Q: The target is UDP-N-acetylglucosamine kinase from Dictyobacter, possibly just one domain of it: MAINIFLLGRPGSGKSTAAHYIQWLIKKHNWAATHINDYHFLLAQFKADIHQHKFKPTGCGGFDVLDFSVLDLALHALEHEAETYITHPKTLLLLEFARNDYMQALQQFHPAFLRNAYFLFFEADLDTCINRVYKRAYHPTNQDDHFISEEMLRSYYQQENKAYLIYNMLSHYGISEDRIRIIHNTGTRRKFYEQIRQFVIALLTQHADKHKQPVISHAGSREYSTAYAKLPTSGQPYERQARAKDSDASQI

The starting minibinder is: LSNLAQQSLPLIAMLRAMLKQARADGDEAETKKTARILRFFKQYMRDYMANHGLVWIDEGAGQDD

A model of the two together, with the target as the first chain:
């Protein structure tokens, strides 16, 4: 069964660089790795949006989101694509996307899909991320999906609600702390790659004993999924997240 | 500080209060769970500060044991 690894963080935080490095490392151990993201699905929706109801074109072939429901649709499509790998042995499936509310975003996935997944959260300050996005869009040496306006990038990613998500994952959702890694991309490149290498080695070590003892990939329950969906006080964080994204629409 | 670092500081304070309460209640399961989660966020803060060339000054250290 493929091992799902979510690569989560702002655009320009190092997700794609880490995905490439993981693919290179894991192949040396006779594992397969596949890297998928949600950009392809957003681009397809943008191209179909000929009346510009859902997207606003930007320079260089980019777009800003006007109707934030397209983000959820892209995650549904990402899960559907990922399901084609469910029976692949010794395979890492790297699932890359960026959202400002990862609790709401992860609720778009079926609970069984999140069961026994790994989560890498990439941390870099917003200004660093913005500089990386625009250098890549202007000088496309790494593939990309960096086609949103700086205004949208700043307003949407100014806040990321990762601490609350991680707290809930650990306290209420029963996710083991060894499945959650925060990757700091604020120091040297060597320190960044070392964190990724340590994660890959730990993962391979854990799964090398698969034939000797049960894997911790035991089935999650619907309770696991329900715990993800339930937050105190606000009721529905993605409804608040959609209304927070309305600030972008209200600034039109 | 990053959003995660800024959010982790009040979360650590809340977890310390929860840990103190769980110990006062004699709730060993809640004590162990809360201590584990607190350790995760403390380690994050240490790592975050180290990656910025700093040492985290944790004024609540020593209350967690």
């Amino acid at each position: 069964m493929a091992i799902n690894i979510f690569l989560l963080g702002r655009p320009g935080s190092g997700k794609s660089t880490a995905a490439h490095y993981i693919q290179w490392l894991i192949k040396k151990h006779n594992w397969a790795a596949t890297h998928i993201n949600d950009y392809h699905f957003l681009l397809a929706q943008f191209k179909a949006d000929i009346h510009q109801h859902k997207f606003k074109p930007t320079g260089c072939g980019g777009f800003d989101v006007l109707d934030f429901s397209v983000l959820d649709l892209a995650l549904h499509a990402l899960e559907h694509e990922a399901e084609t790998y469910i029976t692949h042995p010794k395979t890492l499936l790297l699932l890359e996307f960026a959202r400002n509310d990862y609790m709401q975003a992860l609720q778009q996935f079926h609970p069984a899909f999140l069961r026994n997944a790994y989560f890498l959260f990439f941390e870099a300050d917003l200004d660093t991320c913005i500089n990386r996005v625009y250098k890549r869009a202007y000088h496309p040496t790494n593939q990309d999906d960096h086609f949103i306006s700086e205004e949208m990038l700043r307003s949407y990613y100014q806040q990321e609600n990762k601490a609350y998500l991680i707290y809930n994952m650990l306290s209420h959702y029963g996710i083991s702390e060894d499945r959650i890694r925060i990757i700091h991309n604020t120091g040297t490149r060597r320190k960044f790659y070392e964190q990724i290498r340590q994660f890959v080695i730990a993962l391979l070590t854990q799964h090398a004993d698969k034939h000797k003892q049960p894997v911790i990939s035991h089935a999650g329950s619907r309770e696991y999924s329900t715990a993800y969906a339930k937050l105190p006080t606000s009721g529905q964080p993605y409804e608040r997240q959609a209304r927070a994204k309305d600030s972008d629409a209200s600034q039109i | 500080l990053s959003n995660l670092a800024q959010q982790s500081l009040p979360l650590i304070a809340m977890l310390r209060a929860m840990l103190k309460q769980a110990r006062a209640d004699g709730d060993e399961a809640e004590t162990k769970k809360t201590a584990r989660i607190l350790r995760f966020f403390k380690q994050y803060m240490r790592d975050y500060m180290a990656n910025h060339g700093l040492v985290w000054i944790d004024e609540g250290a020593g209350q967690d044991d």

A: All the structures and binding effects discussed here are computed predictions, not measurements.

Q: What happens to binding if we go with L11F and M14G?

A: It is predicted to weaken, so the start remains the working design. Binder Phe11 keeps leucine's contacts with target Ala163 and Tyr167 and adds Tyr164, but Gly14 loses methionine's contact with Tyr167. The binder shifts, and its Asn3 loses hydrogen bonds to target Arg10 and Glu160.

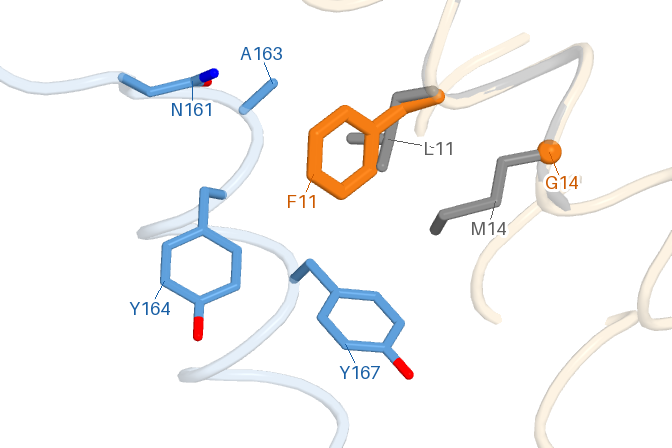
L11F and M14G, with old side chains gray, new ones orange, and target Asn161, Ala163, Tyr164 and Tyr167 blue. Dashes in these pictures mark polar contacts in a single prediction; the text follows the consensus of the predictions, so the two can differ.

Q: Is I37T with F40Y neutral as far as binding goes?

A: No, it is predicted to be very detrimental. Binder Ile37 lies against target Tyr167, Leu170 and Ser171, while Phe40 covers a patch including Ile166, Leu170 and Ile180. The mutant cannot be placed reliably; perhaps hydroxyl groups suit this largely hydrophobic surface poorly.

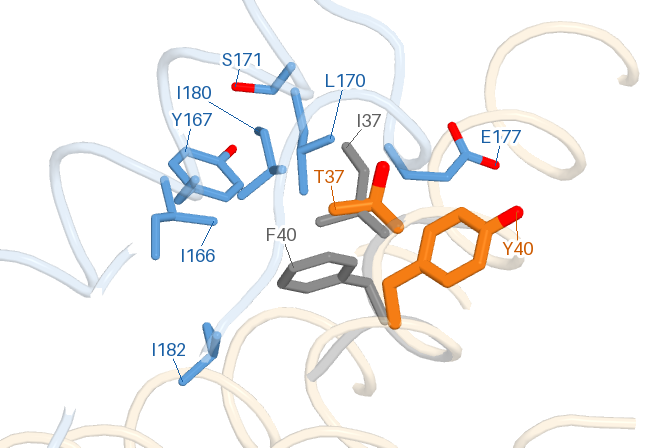
I37T and F40Y with target Ile166, Tyr167, Leu170 and Ile180.

Q: N3Q with L4M would impair recognition of the target. True?

A: Not true; predicted recognition improves, and this becomes the working design. Binder Gln3 keeps asparagine's hydrogen bonds to the target backbone at Gln158 and Glu160, but loses Arg10. Met4, like leucine, touches target Lys162, Ala163, Ile166 and Ile182. Binder Gln7 and Leu11 now reach target Tyr164, so the longer side chains may seat the first helix better.

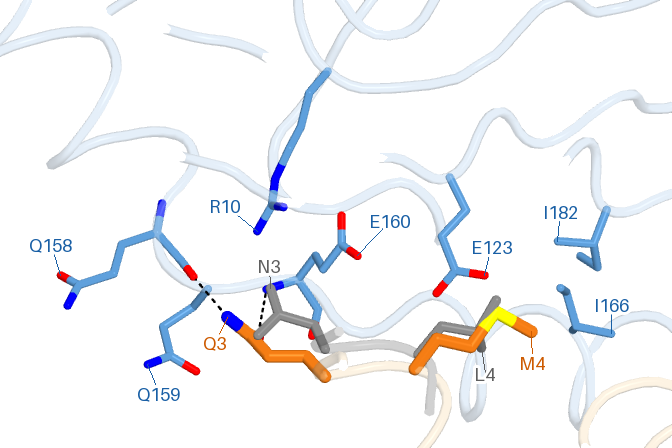
N3Q and L4M with target Arg10, Gln158, Glu160, Ile166 and Ile182.

Q: What's the effect of K33Y with I37W, in brief?

A: Strongly negative, as modelled. Binder Lys33 hydrogen-bonds to the backbone of target Ser171, a residue Tyr33 only grazes. Trp37 keeps target Tyr167 but trades Leu170 and Ser171 for Ile166, Glu177 and Ile180. The binder shifts, possibly to accommodate the larger rings.

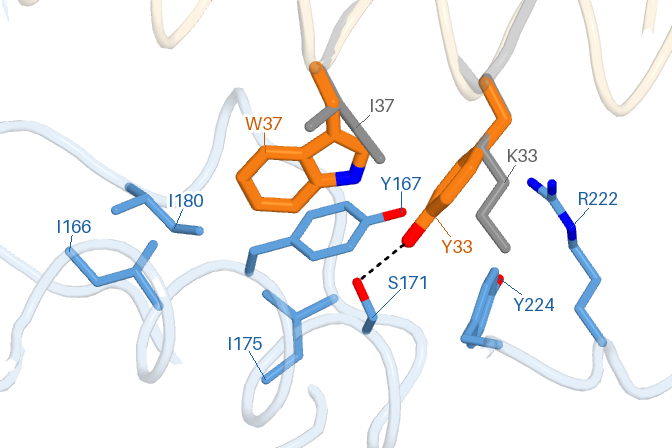
K33Y and I37W with target Ile166, Tyr167, Ser171 and Ile180.

Q: Tell me whether L11I with F41T binds better or worse than the working design.

A: Far worse, by prediction. Binder Leu11 and Phe41 both meet target Ala163 and Tyr167, from different helices. No dependable placement emerges for the mutant. Both replacements branch near the backbone, which may cost reach and helix stability.

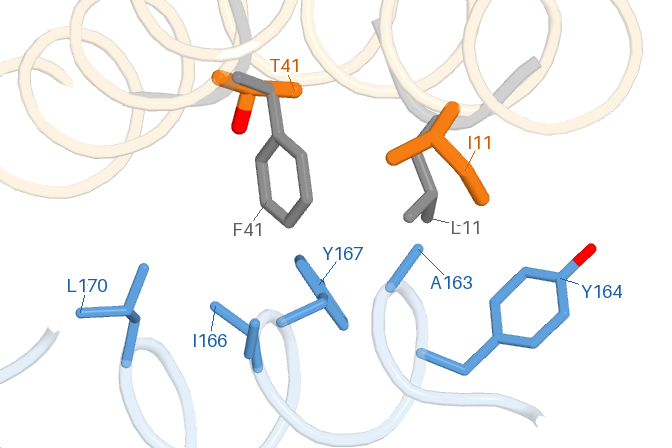
L11I and F41T with target Ala163, Tyr164, Ile166 and Tyr167.

Q: Characterise the effect of K33Q with F41S.

A: Neutral: predicted binding is about the same, and the working design stays. However, the binder sits differently. Its Gln33 and Ser41 hydrogen-bond to target Glu81 and His80 respectively, replacing contacts along the helix from Ala163 to Ser171. This says little about whether serine suits the original site.

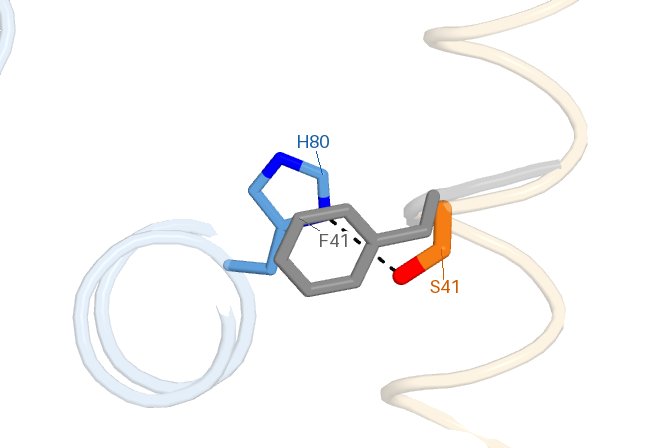
F41S with target His80.

Q: What happens to binding with F41Y and D47Q?

A: It is expected to get much weaker. Binder Tyr41 gains hydrogen bonds to the target backbone at Ala163 and Tyr167 but loses phenylalanine's contact with Ile166. Residue 47 only brushes target His184 either way. The binder shifts and its Leu15 leaves Tyr167, suggesting that the new bonds do not repay the disturbed packing.

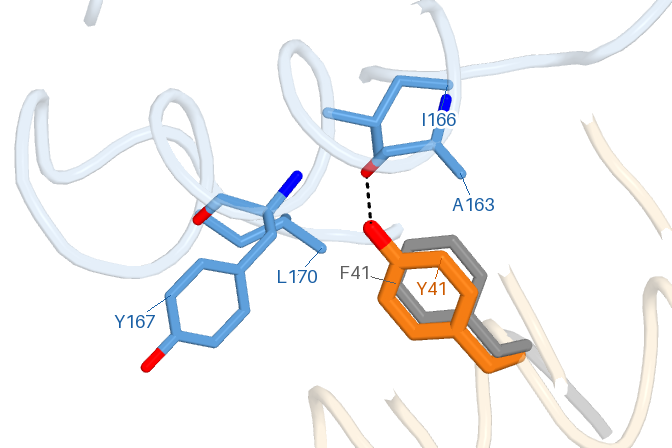
F41Y with target Ala163, Ile166, Tyr167 and Leu170.

Q: Is Q3N with N51A neutral?

A: No, it is computed to be detrimental. The binder shifts, and its Asn3 lacks glutamine's bonds to the target backbone at Gln158 and Glu160, while Ala51 loses target His184. Asn3 does make those bonds in the starting design, so its shorter length cannot be the whole explanation.

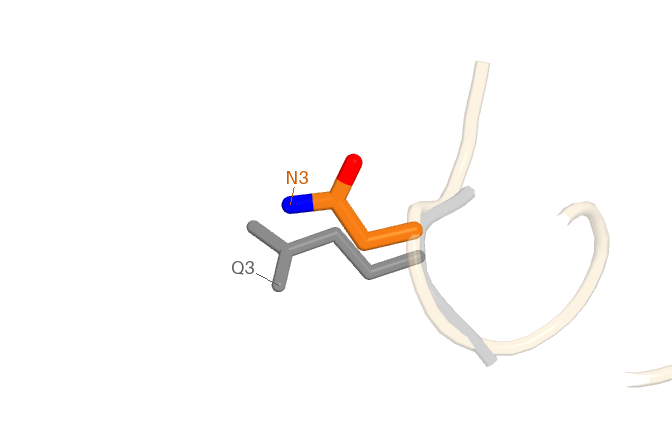
A close-up of Q3N on the binder.

Q: L15I with F41M would impair recognition. True?

A: True, predicted recognition is impaired. Binder Ile15 still touches target Tyr167, but Met41 loses that ring, keeping Ala163 and Ile166. The binder moves, breaking the hydrogen bonds from its Ser2 and Gln3. Aromatic contact at position 41 may help hold the alignment.

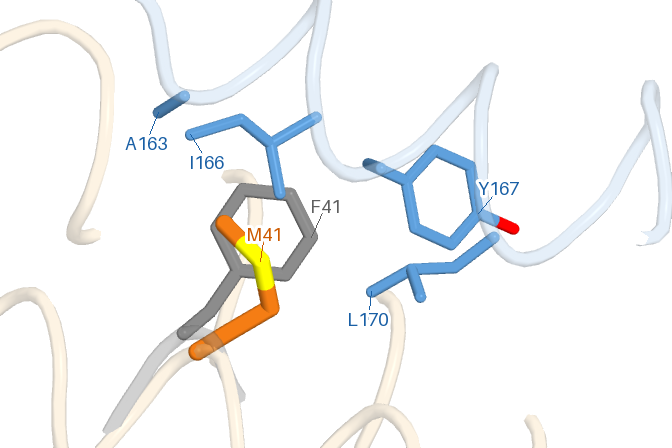
F41M with target Ala163, Ile166, Tyr167 and Leu170.

Q: Briefly, what's the effect of L15F with N51G?

A: Strongly negative, in the prediction. Binder Phe15 meets target Tyr167 as leucine does, while Gly51 gives up target His184. The contacts hardly explain so large a drop, though glycine may loosen the second helix.

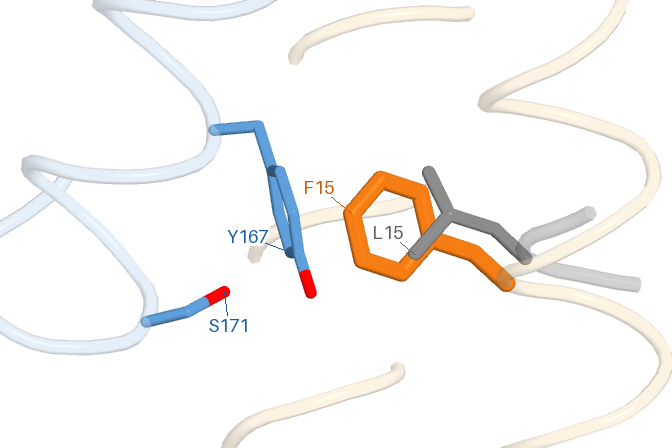
L15F with target Tyr167 and Ser171.

Q: Does Q7F with F40L leave binding better or worse than in the working design?

A: Far worse, as computed, and the mutant's placement is uncertain. Binder Gln7 hydrogen-bonds to the backbone of target Glu160, which a phenylalanine side chain cannot do. Leucine may also cover target Ile166, Leu170 and Ile180 less fully than Phe40. Either change could be responsible.

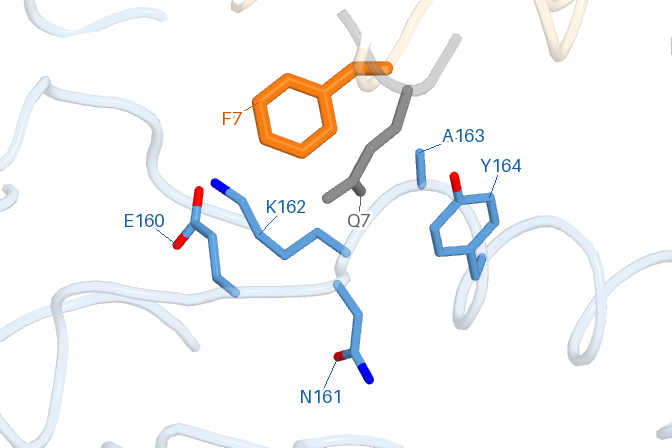
Q7F with the target stretch from Glu160 to Tyr164.

Q: Characterise the effect of Y44I with D47S.

A: Neutral: modelled binding is essentially unaltered, and neither change is kept. Binder Tyr44 hydrogen-bonds to target Glu123 and rests against Ile182 and His184, whereas Ile44 just skims Ile182. Ser47 turns aspartate's marginal contact with His184 into a hydrogen bond, which may compensate.

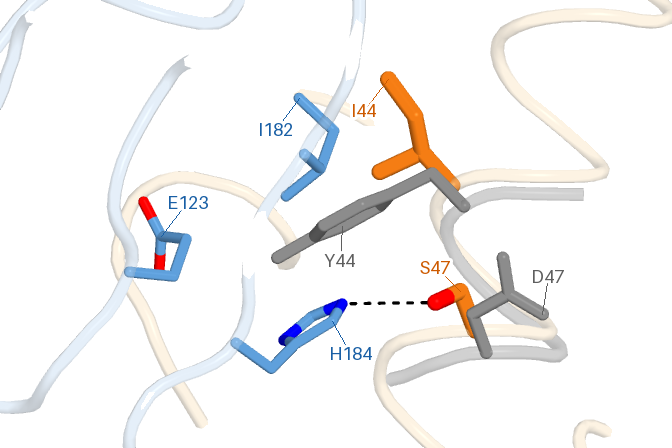
Y44I and D47S with target Glu123, Ile182 and His184.

Q: What happens if we go with F41L and D47P?

A: Predicted binding gets much weaker. Binder Leu41 retains target Ala163 and Ile166 but loses Tyr167. Pro47 drops the faint contact with target His184 and, lacking a backbone amide hydrogen, probably disrupts the second helix. The binder shifts, and its Ser2 and Gln3 lose their hydrogen bonds.

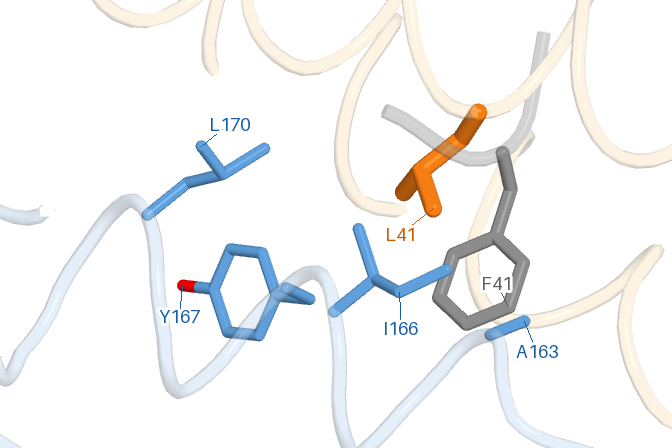
F41L with target Ala163, Ile166, Tyr167 and Leu170.

Q: Is Q3N with F41M neutral for binding?

A: No, it is predicted to be highly detrimental. Binder Asn3 only grazes target Gln158 and Gln159, without glutamine's backbone bonds, and Met41 again misses Tyr167. As the binder shifts, its Met4 leaves target Lys162 and Ala163, so both helices seem to lose their seating.

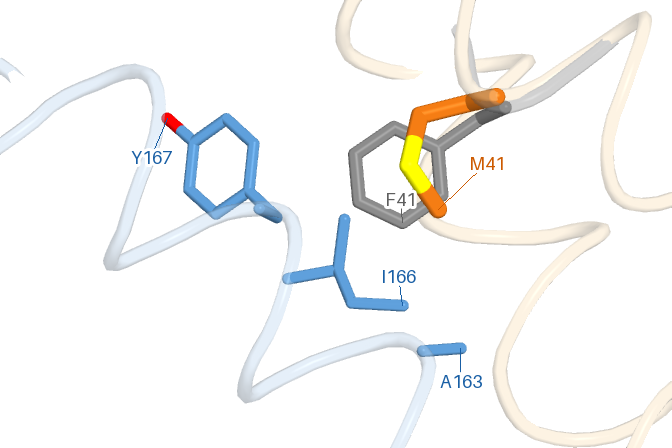
F41M with target Ala163, Ile166 and Tyr167.

Q: Q3D with K33S would impair recognition. True?

A: True, according to the prediction. The binder adopts a different arrangement in which neither new residue holds a steady contact, forfeiting bonds to the target backbone at Gln158, Glu160 and Ser171. Aspartate cannot ordinarily donate a hydrogen bond, and serine may be too short to replace lysine.

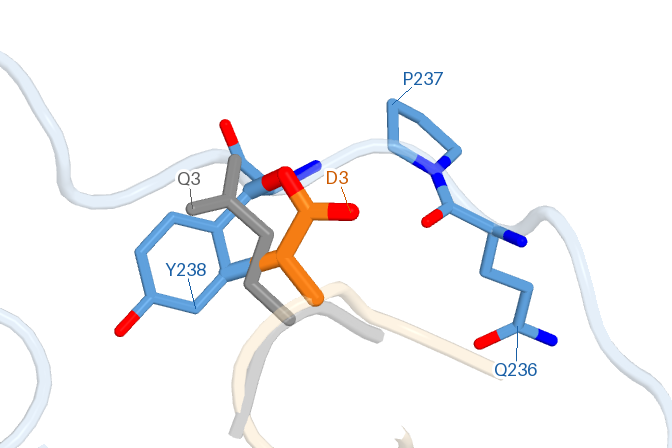
Q3D with target Gln236, Pro237 and Tyr238.

Q: What's the predicted effect of M18Q with T34A?

A: Positive. This mutant becomes the working design. Binder Met18 scarcely reaches target Tyr167, whereas Gln18 hydrogen-bonds to it; an amide plausibly suits tyrosine's polar tip. Residue 34 has no steady target contact either way, but alanine favors helices, and nearby binder Arg36 gains a bond to the backbone of target Leu170. Either change may contribute.

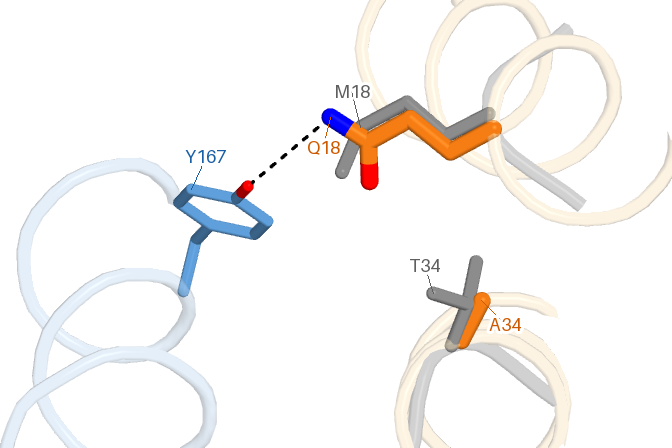
M18Q and T34A with target Tyr167.

Q: Tell me whether N51T with I57K binds better or worse than the working design.

A: Neither; predicted binding looks about equal, so the working design stands. Binder Thr51 keeps asparagine's contact with target His184 and adds a hydrogen bond to Thr186, without evident benefit. Position 57, in a binder loop, makes no lasting contact before or after.

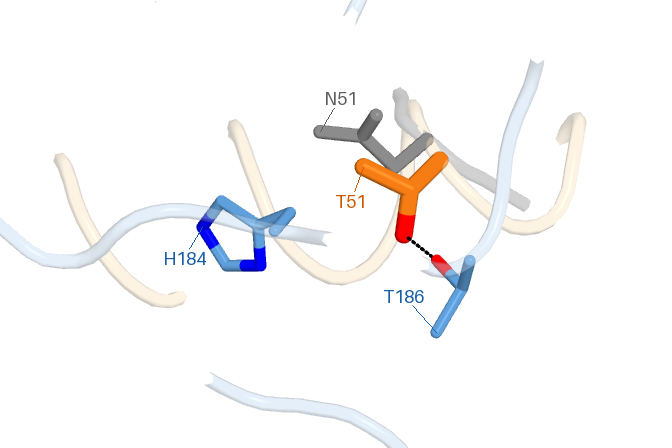
N51T with target His184 and Thr186.

Q: Characterise the effect of S2R with L15W.

A: Very unfavorable: predicted binding suffers greatly, and no trustworthy placement emerges. Binder Ser2 hydrogen-bonds to target Glu123, and Leu15 lies against Tyr167. Although arginine could in principle pair with glutamate, either bulky replacement may crowd the interface.

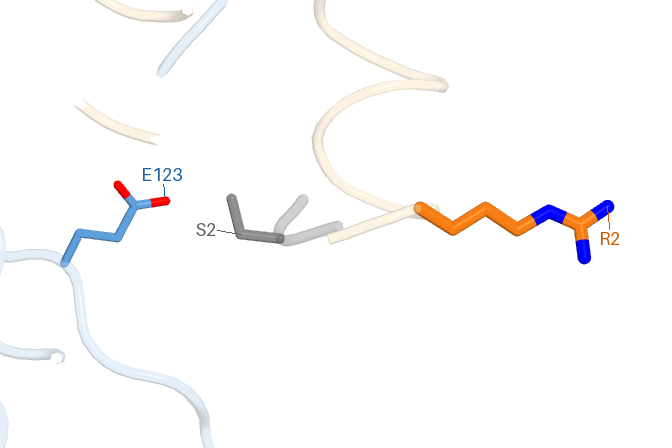
S2R with target Glu123.

Q: Which design comes out best overall?

A: The one carrying N3Q, L4M, M18Q and T34A. It is predicted to bind far better than the start, with a confidently modelled interface: LSQMAQQSLPLIAMLRAQLKQARADGDEAETKKAARILRFFKQYMRDYMANHGLVWIDEGAGQDD

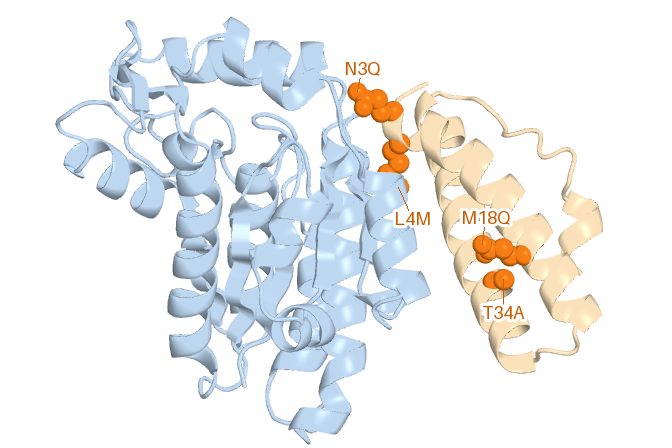
The final complex, with the target pale blue, the binder pale orange and side chains that differ from the start as orange spheres.

Q: What does this target want from a binder?

A: The predictions favor hydrophobic cover for the target helix bearing Ala163, Ile166, Tyr167 and Leu170. The binder supplies it through nonaromatic side chains at Met4, Leu11, Met14, Leu15 and Ile37, and aromatic rings at Phe40 and Phe41.

Around that core, they favor long polar side chains: binder Gln3 and Gln7 for the target loop backbone around Glu160, Gln18 for Tyr167, and Lys33 and Arg36 for the backbone at Ser171 and Leu170. Small binder Ser2 serves target Glu123. Binder positions 44, 47 and 51, facing target His184, tolerate some substitutions.

They disfavor glycine or proline in the binder's helices, larger rings at 15 and 37, shorter residues at 3, and replacing either phenylalanine; the only such replacement that holds level, Ser41, comes with a different binding arrangement. Because every mutant pairs two changes, these preferences for individual positions remain inferences.